Client: The target is a helix-turn-helix domain-containing protein from Thiotrichaceae, and the binder is a nanobody.
Target sequence: MKFAQPIPEEIRVTLQEMYMNHPTFRCRQRAQAILLSTRGFTLAELWSILDVRRDAISEWLDRWEHEGLLGLYDRPRSGCPRIYTEAEVALLKTLVDEEPRQIKTAQTKLADLTQKVASTSTLKRLLKKSSTTSGSGCVTH
Starting nanobody sequence: QVQLVESGGGLVQAGGSLRLSCAASGSISNSLLTGWYRQAPGKQRELVAAILSNGKLNYADSVKGRFTLSRDNAKNTVYLQMNSLKPEDTAVYYCNVESKGDYWGQGTQVTVSS

Predicted structure:
Amino acid sequence: MKFAQPIPEEIRVTLQEMYMNHPTFRCRQRAQAILLSTRGFTLAELWSILDVRRDAISEWLDRWEHEGLLGLYDRPRSGCPRIYTEAEVALLKTLVDEEPRQIKTAQTKLADLTQKVASTSTLKRLLKKSSTTSGSGCVTH
Amino acid sequence: QVQLVESGGGLVQAGGSLRLSCAASGSISNSLLTGWYRQAPGKQRELVAAILSNGKLNYADSVKGRFTLSRDNAKNTVYLQMNSLKPEDTAVYYCNVESKGDYWGQGTQVTVSS
């Protein structure tokens, strides 16, 4: 059975701060996994609680053991990032609910709040829960 | 500082029930983990049941279906209802709250006779 090793108090506090306050959801989730593993949660319990694949938890524990805190951050990768995070999509929905007939108003407010610009067509697609791709597209190279 | 006081332990025959209580001196609603560990003589302390910050409950396989964890945030109290007790459940049970601090109670003895 694989577990994170016991950790000193300073490291525990650092992981708690990362879990509570880090802006990246996946980094918060990895910190949570490490903290719970030091508290006796098994791989099976963690993948169930966190709703992730079992091999992801084992990988996170390996990265923690070998790299410490650096292992909990996202690695650089090439790929197609989405234009908006889930939190930013939720913000868009709120702005549209306030003025449903004024998508350009929501577009402007969202651009000011996120520093990202998207067409009204992109925003309309994001508001449809069946959309699978942002309007900015993917860089395939 | 959060202080934790356990109660409800004791001696019970196999098949019986006990209800453990843990009263906290401060709010426990925002903790990473609130729950119970146990330690039998000569064994390492093990997780029994926990409620997490997202409200999900977690039980050790050995107690699943027999033990029920609940929390009363207004009273800052967590409960462990233990049913169908077995001699293997004999241990000192510790209340734990992990948040910015890691807080433990003094423990309460549970003894299950055959």

Consultant: Every structure and binding effect discussed here is computed, not measured. Residues are numbered sequentially along each chain shown.

Client: The first step is Leu33Phe, in CDR1. If that variant were built, would it beat the incumbent, which for now is the starting design?

Consultant: Probably not; it is predicted to fall far short, so the start remains the incumbent. Leu33 packs against the target's Arg39 and Phe41. The model finds no dependable placement for Phe33, perhaps because the larger, rigid ring suits that space poorly.

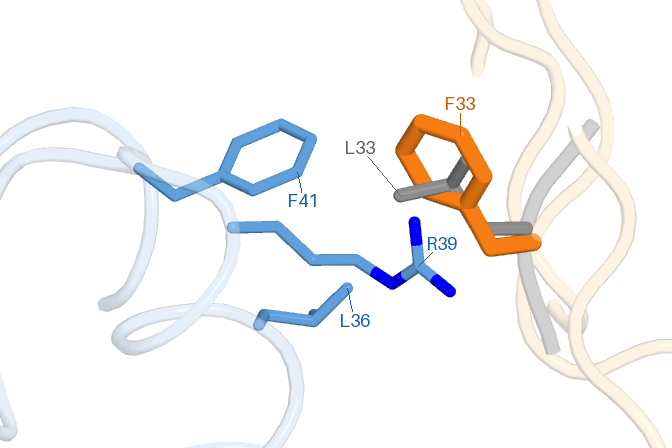
Leu33Phe beside the target's Leu36, Arg39 and Phe41, with the old side chain gray, the new one orange and the target's residues blue. Each close-up shows one of several predicted models, with close polar atoms joined by dashes; a bond that most other predictions lack is treated as absent in the text.

Client: Next is Tyr59Trp/Asn96Asp/Gly101Arg, one substitution in CDR2 and two in CDR3. Is it correct to say that this variant outperforms the incumbent?

Consultant: Incorrect; its predicted binding is much weaker, and the incumbent stays. Asn96 hydrogen-bonds to the target's Arg39, while Tyr59 and Gly101 only graze Glu45 and Arg12. None of the three replacements is placed with confidence. Added bulk at 59 and 101 may be hard to accommodate, but the step cannot say which substitution does the harm.

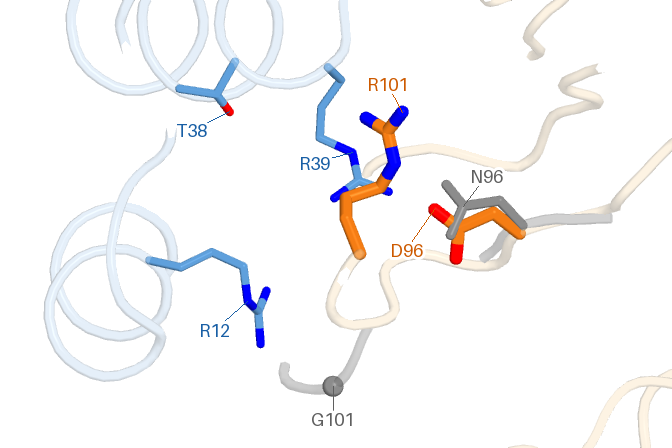
Asn96Asp and Gly101Arg, laid onto the earlier design's pose, near the target's Arg12, Thr38 and Arg39.

Client: What would you expect Ser99Gly, in CDR3, to do to the strength of binding, if anything?

Consultant: Probably weaken it, by a plain margin in the predictions; the incumbent is unchanged. Ser99 uses its backbone, not its side chain, to hydrogen-bond to the target's Arg12 and Gln16. Gly still has a backbone, so the lost side chain does not directly explain the result. Gly's greater flexibility may leave the loop less settled, in keeping with the model's uncertain pose.

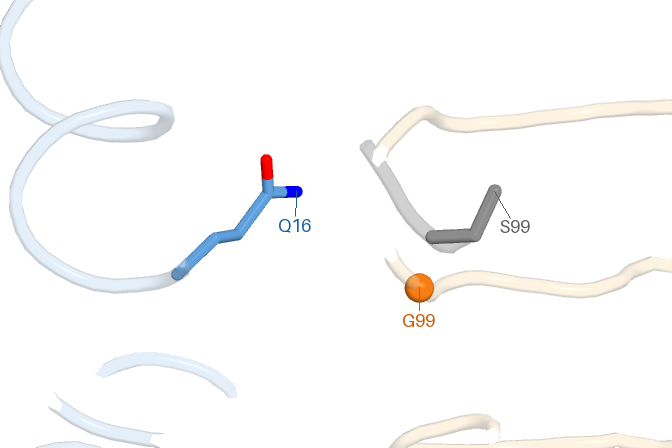
Ser99Gly near the target's Gln16.

Client: Could Lys56Tyr, in CDR2, cost the binder some of its grip?

Consultant: Yes, the predicted grip is plainly looser, and the incumbent holds. The Lys56 side chain hydrogen-bonds to the backbone of the target's Ile49 and packs against that residue. Tyr56 has no reliable modelled position; its bulky ring may simply be a poor fit there.

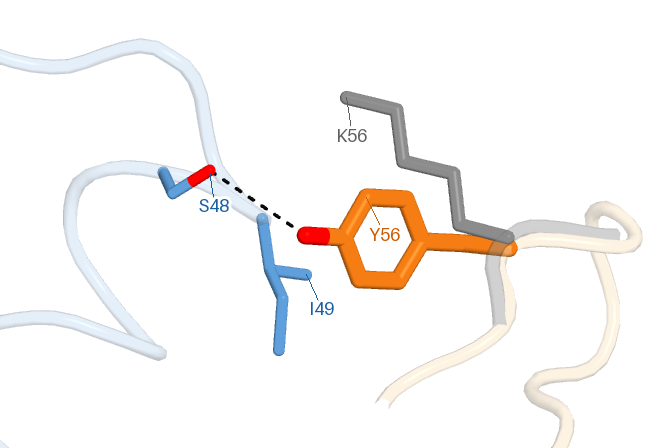
Lys56Tyr near the target's Ser48 and Ile49.

Client: For Asn58Gln, also in CDR2, which way does binding move, if it moves?

Consultant: Sharply downward, by prediction, so the incumbent stays. Asn58 packs against the target's Phe41, Glu45 and Ile49 and hydrogen-bonds to Glu45. Gln carries the same amide group on a longer side chain, yet the model cannot place it securely. The extra length may be what this site does not tolerate.

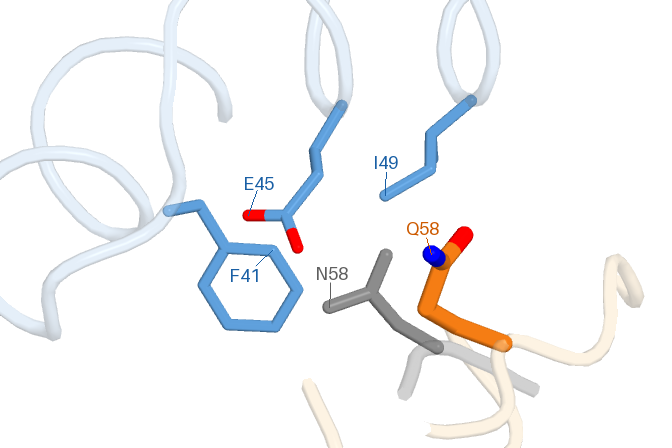
Asn58Gln near the target's Phe41, Glu45 and Ile49.

Client: Now three CDR2 substitutions together: Ala50Lys/Leu52Val/Asn58Leu. Would this variant, if built, bind better than the incumbent?

Consultant: Probably not; the prediction is far worse, and nothing is carried forward. Ala50 only brushes the target's Phe41, Leu52 packs on Leu36 and Ile49, and Asn58 has the contacts just described. All three new side chains lack a trustworthy pose. Leu58 cannot hydrogen-bond to Glu45, which may contribute, but the three effects cannot be separated.

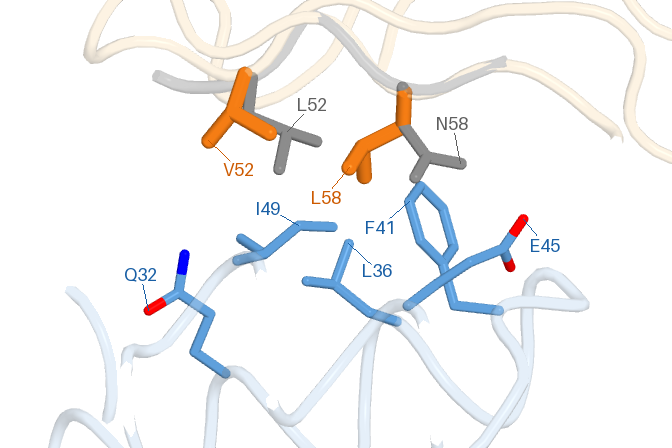
Leu52Val and Asn58Leu, laid onto the earlier design's pose, near the target's Gln32, Leu36, Phe41, Glu45 and Ile49.

Client: Then Glu98Asp/Ser99Thr/Lys100Gly, all in CDR3. Does it outperform the incumbent?

Consultant: No; it is predicted to bind less well, by a plain margin, and the incumbent remains. Glu98 forms salt bridges with the target's Arg12 and Arg39 and a hydrogen bond to Gln16. Ser99 bonds through its backbone to Arg12 and Gln16. Lys100 does so to Arg12, and its side chain pairs with Glu17. The replacements have no confident placement. Gly100 may loosen a loop that relies on backbone contacts, though the blame cannot be assigned.

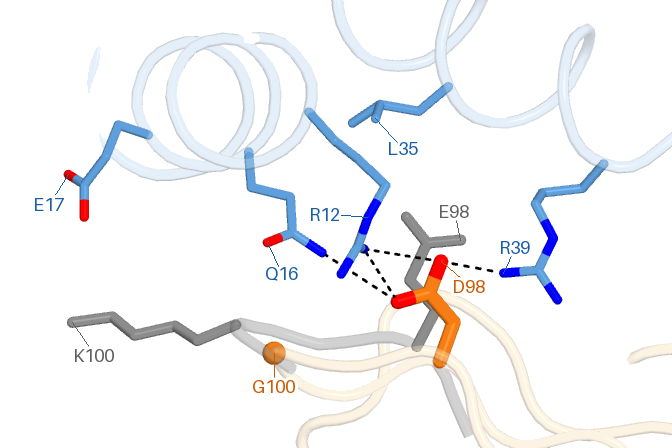
Glu98Asp and Lys100Gly near the target's Arg12, Gln16, Glu17, Leu35 and Arg39.

Client: What is Leu32Phe, in CDR1, expected to do to binding?

Consultant: Strengthen it, and by a large predicted margin; Leu32Phe becomes the incumbent. Leu32 packs on the target's Tyr19, Leu35 and Leu36. Phe32 keeps all three and adds Gln32, while the Lys100 salt bridge with Glu17 disappears. The likely gain is a broader aromatic surface against a largely hydrophobic patch.

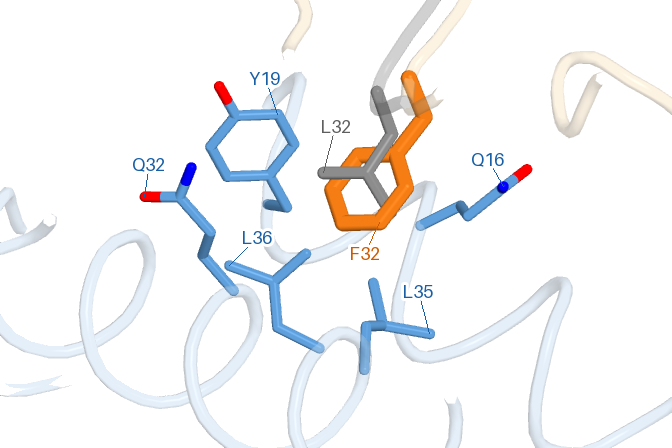
Leu32Phe near the target's Gln16, Tyr19, Gln32, Leu35 and Leu36.

Client: With Phe32 in place, could Leu33Met cost the binder any grip?

Consultant: No, the predicted grip stays about as it was. That is no improvement, so Leu33 stays in the incumbent. Met33 packs on the same target residues, Arg39 and Phe41, as Leu33 does. The two side chains are similar in size and both hydrophobic, which fits an even result.

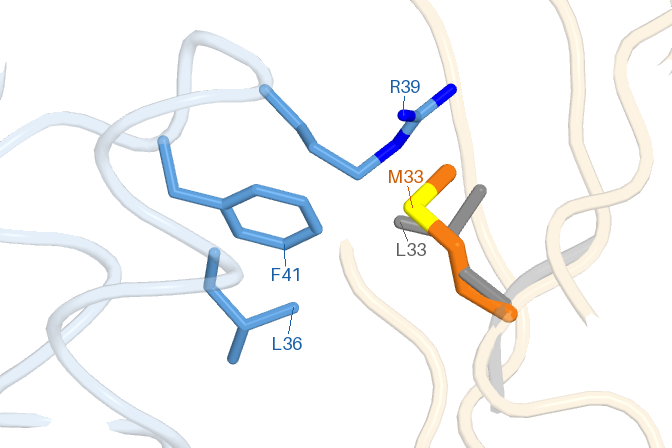
Leu33Met near the target's Leu36, Arg39 and Phe41.

Client: Which direction does binding take with Phe32His/Leu52Phe/Gly101Glu, spread over the three CDRs?

Consultant: Steeply downward, according to the predictions; the incumbent keeps Phe32. That ring packs on the target's Tyr19, Gln32, Leu35 and Leu36, Leu52 now touches Leu36, Phe41 and Ile49, and Gly101 barely meets Arg12. No replacement gets a confident pose. His is more polar than Phe and may suit the hydrophobic patch less, but the step does not isolate it.

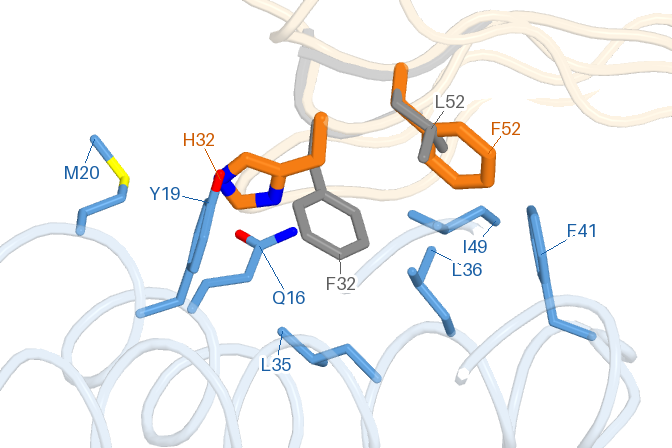
Phe32His and Leu52Phe, laid onto the earlier design's pose, near the target's Gln16, Tyr19, Met20, Leu35, Leu36, Phe41 and Ile49.

Client: Lys56Leu is next. Built on the incumbent, would it come out ahead?

Consultant: Probably not; the two are predicted to be about even, and Lys56 is retained. Its side-chain hydrogen bond to the backbone of the target's Ile49 is lost, and Leu56 has only slight contact with that residue. The even result suggests that this bond contributes little overall.

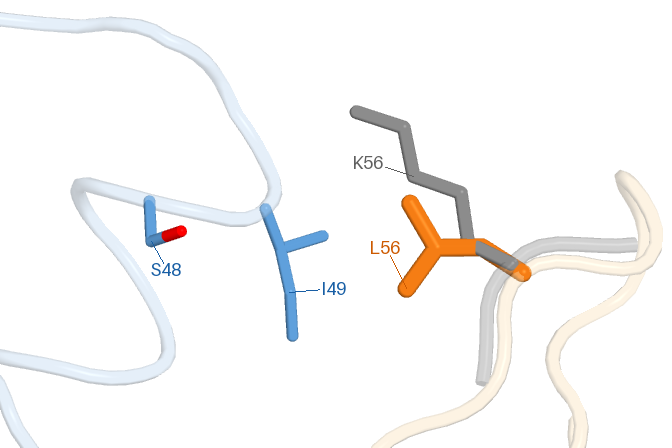
Lys56Leu near the target's Ser48 and Ile49.

Client: Is it correct that Leu33Tyr/Leu52Ile/Ser53Lys, one substitution in CDR1 and two in CDR2, outperforms the incumbent?

Consultant: Incorrect; it is predicted to do far worse, and the incumbent stands. Tyr33 still packs on the target's Arg39 and Phe41, and Ile52 on Leu36, Phe41 and Ile49. Lys53, however, gives up Ser53's hydrogen bond to Tyr19 and rests on Met20. Phe32 also shifts, losing Gln32, Leu35 and Leu36 while gaining Gln16 and Met20, and Ala50 gains Phe41. Phe32's lost hydrophobic contacts may account for much of the drop, whichever substitution causes the shift.

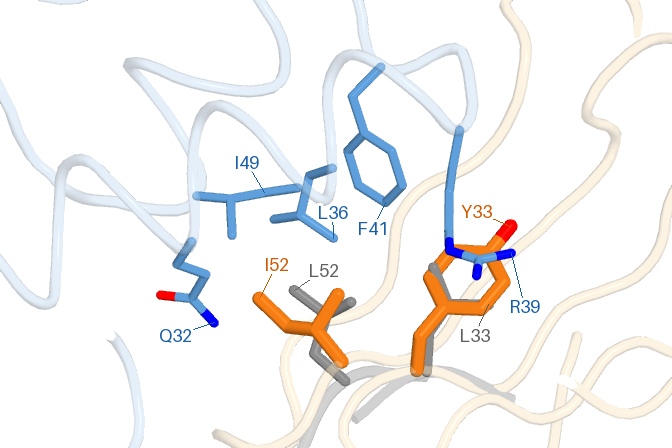
Leu33Tyr and Leu52Ile near the target's Gln32, Leu36, Arg39, Phe41 and Ile49.

Client: And Ser53Asp alone: what effect on binding strength would you expect?

Consultant: A plain strengthening, by prediction, so Ser53Asp joins Leu32Phe in the incumbent. Ser53 hydrogen-bonds to the target's Tyr19; Asp53 keeps that bond and also packs against the ring. A charged group can make a stronger hydrogen bond than a hydroxyl, which may help here.

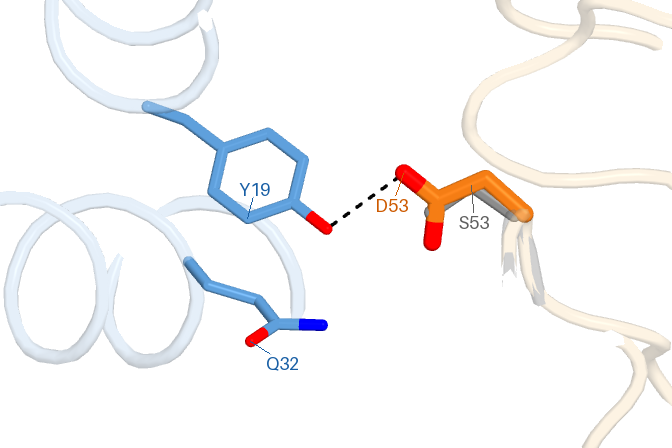
Ser53Asp near the target's Tyr19 and Gln32.

Client: Could Asn58Leu/Glu98His/Lys100His, one substitution in CDR2 and two in CDR3, loosen the grip?

Consultant: Yes, severely, the predictions say, and the incumbent is kept. Leu58 still packs on the target's Phe41, Glu45 and Ile49 but loses the hydrogen bond to Glu45. His98 keeps hydrogen bonds to Arg12 and Gln16 but not the salt bridges to Arg12 and Arg39. His100 loses its backbone bond to Arg12, as does the unchanged Ser99, and Lys56 lets go of Ile49. Losing so many polar contacts at once is a plausible cause, with no single culprit identifiable.

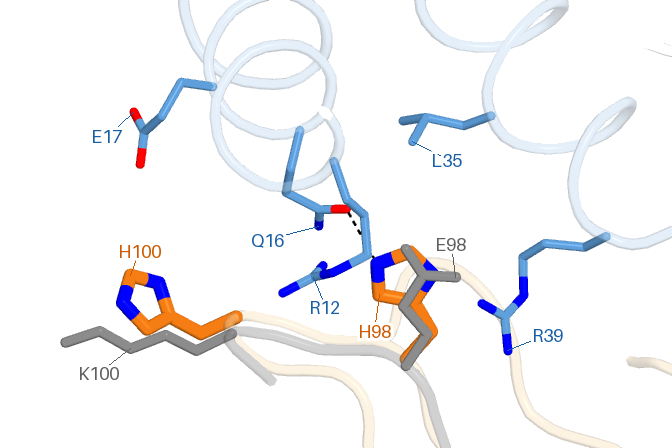
Glu98His and Lys100His near the target's Arg12, Gln16, Glu17, Leu35 and Arg39.

Client: For Leu33Met/Lys56Leu/Glu98Ile, across the three CDRs, what is the direction of change?

Consultant: Upward: binding is predicted to improve plainly, and all three substitutions enter the incumbent. The contacts do not explain why. Met33 keeps the target's Phe41 but not Arg39, Leu56 barely reaches Ile49, and Ile98 packs on Arg39 without Glu98's salt bridges or its bond to Gln16. Asn58 also loses Ile49, and Ser99 loses Arg12. Leu33Met and Lys56Leu were each about neutral alone, before Asp53 was present, so Glu98Ile may matter most, but it is untested by itself.

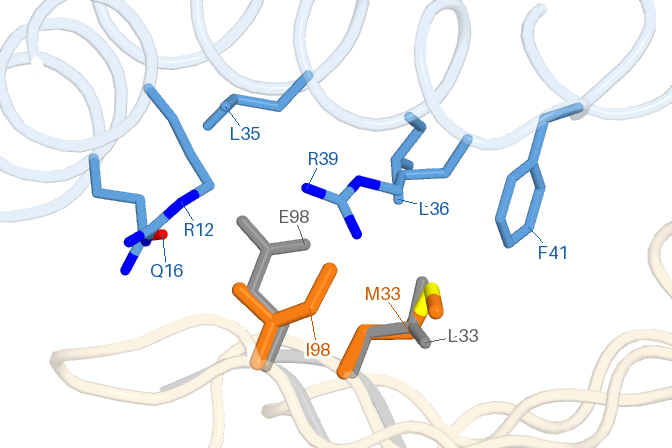
Glu98Ile and Leu33Met near the target's Arg12, Gln16, Leu35, Leu36, Arg39 and Phe41.

Client: Which design is the overall best?

Consultant: This last incumbent, carrying Leu32Phe/Leu33Met/Ser53Asp/Lys56Leu/Glu98Ile. It is predicted to bind far better than the start.
Final nanobody sequence: QVQLVESGGGLVQAGGSLRLSCAASGSISNSFMTGWYRQAPGKQRELVAAILDNGLLNYADSVKGRFTLSRDNAKNTVYLQMNSLKPEDTAVYYCNVISKGDYWGQGTQVTVSS

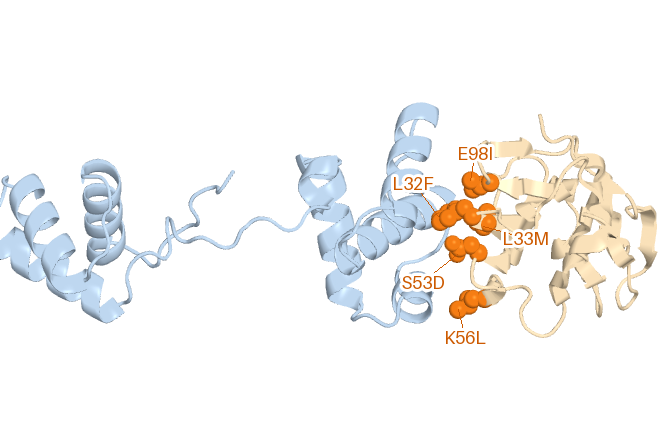
The whole final complex, with the target pale blue, the binder pale orange and the side chains that differ from the start shown as orange spheres.

Client: What, then, does this target want from a binder?

Consultant: The predictions favor an aromatic Phe at binder position 32, against the target's Tyr19, Leu35 and Leu36. Position 33 favors a flexible hydrophobic side chain, Leu or Met; Phe does badly, and Tyr appears only in a failed combination. At 52, Leu is the safe choice, since Val, Ile and Phe were tried only within failing groups. A small acidic Asp suits 53, beside Tyr19. Asn fits 58, next to Glu45: Gln is much worse, and Leu fails in both combinations that include it. Position 56 tolerates Lys or Leu but not Tyr.

In CDR3, keep Ser99, whose backbone meets Gln16; Gly weakens binding there. Keeping Lys100 is also prudent, as its backbone meets Arg12, though its replacements were never tested alone. At 98, Glu's salt bridges look dispensable, because Ile is part of the best design, but its own contribution remains unproven. Asp102 pairs with Arg39 and was never varied, so it is best left alone. Above all, avoid bulky rings at 33 and 56, and be wary of changing several contact positions at once.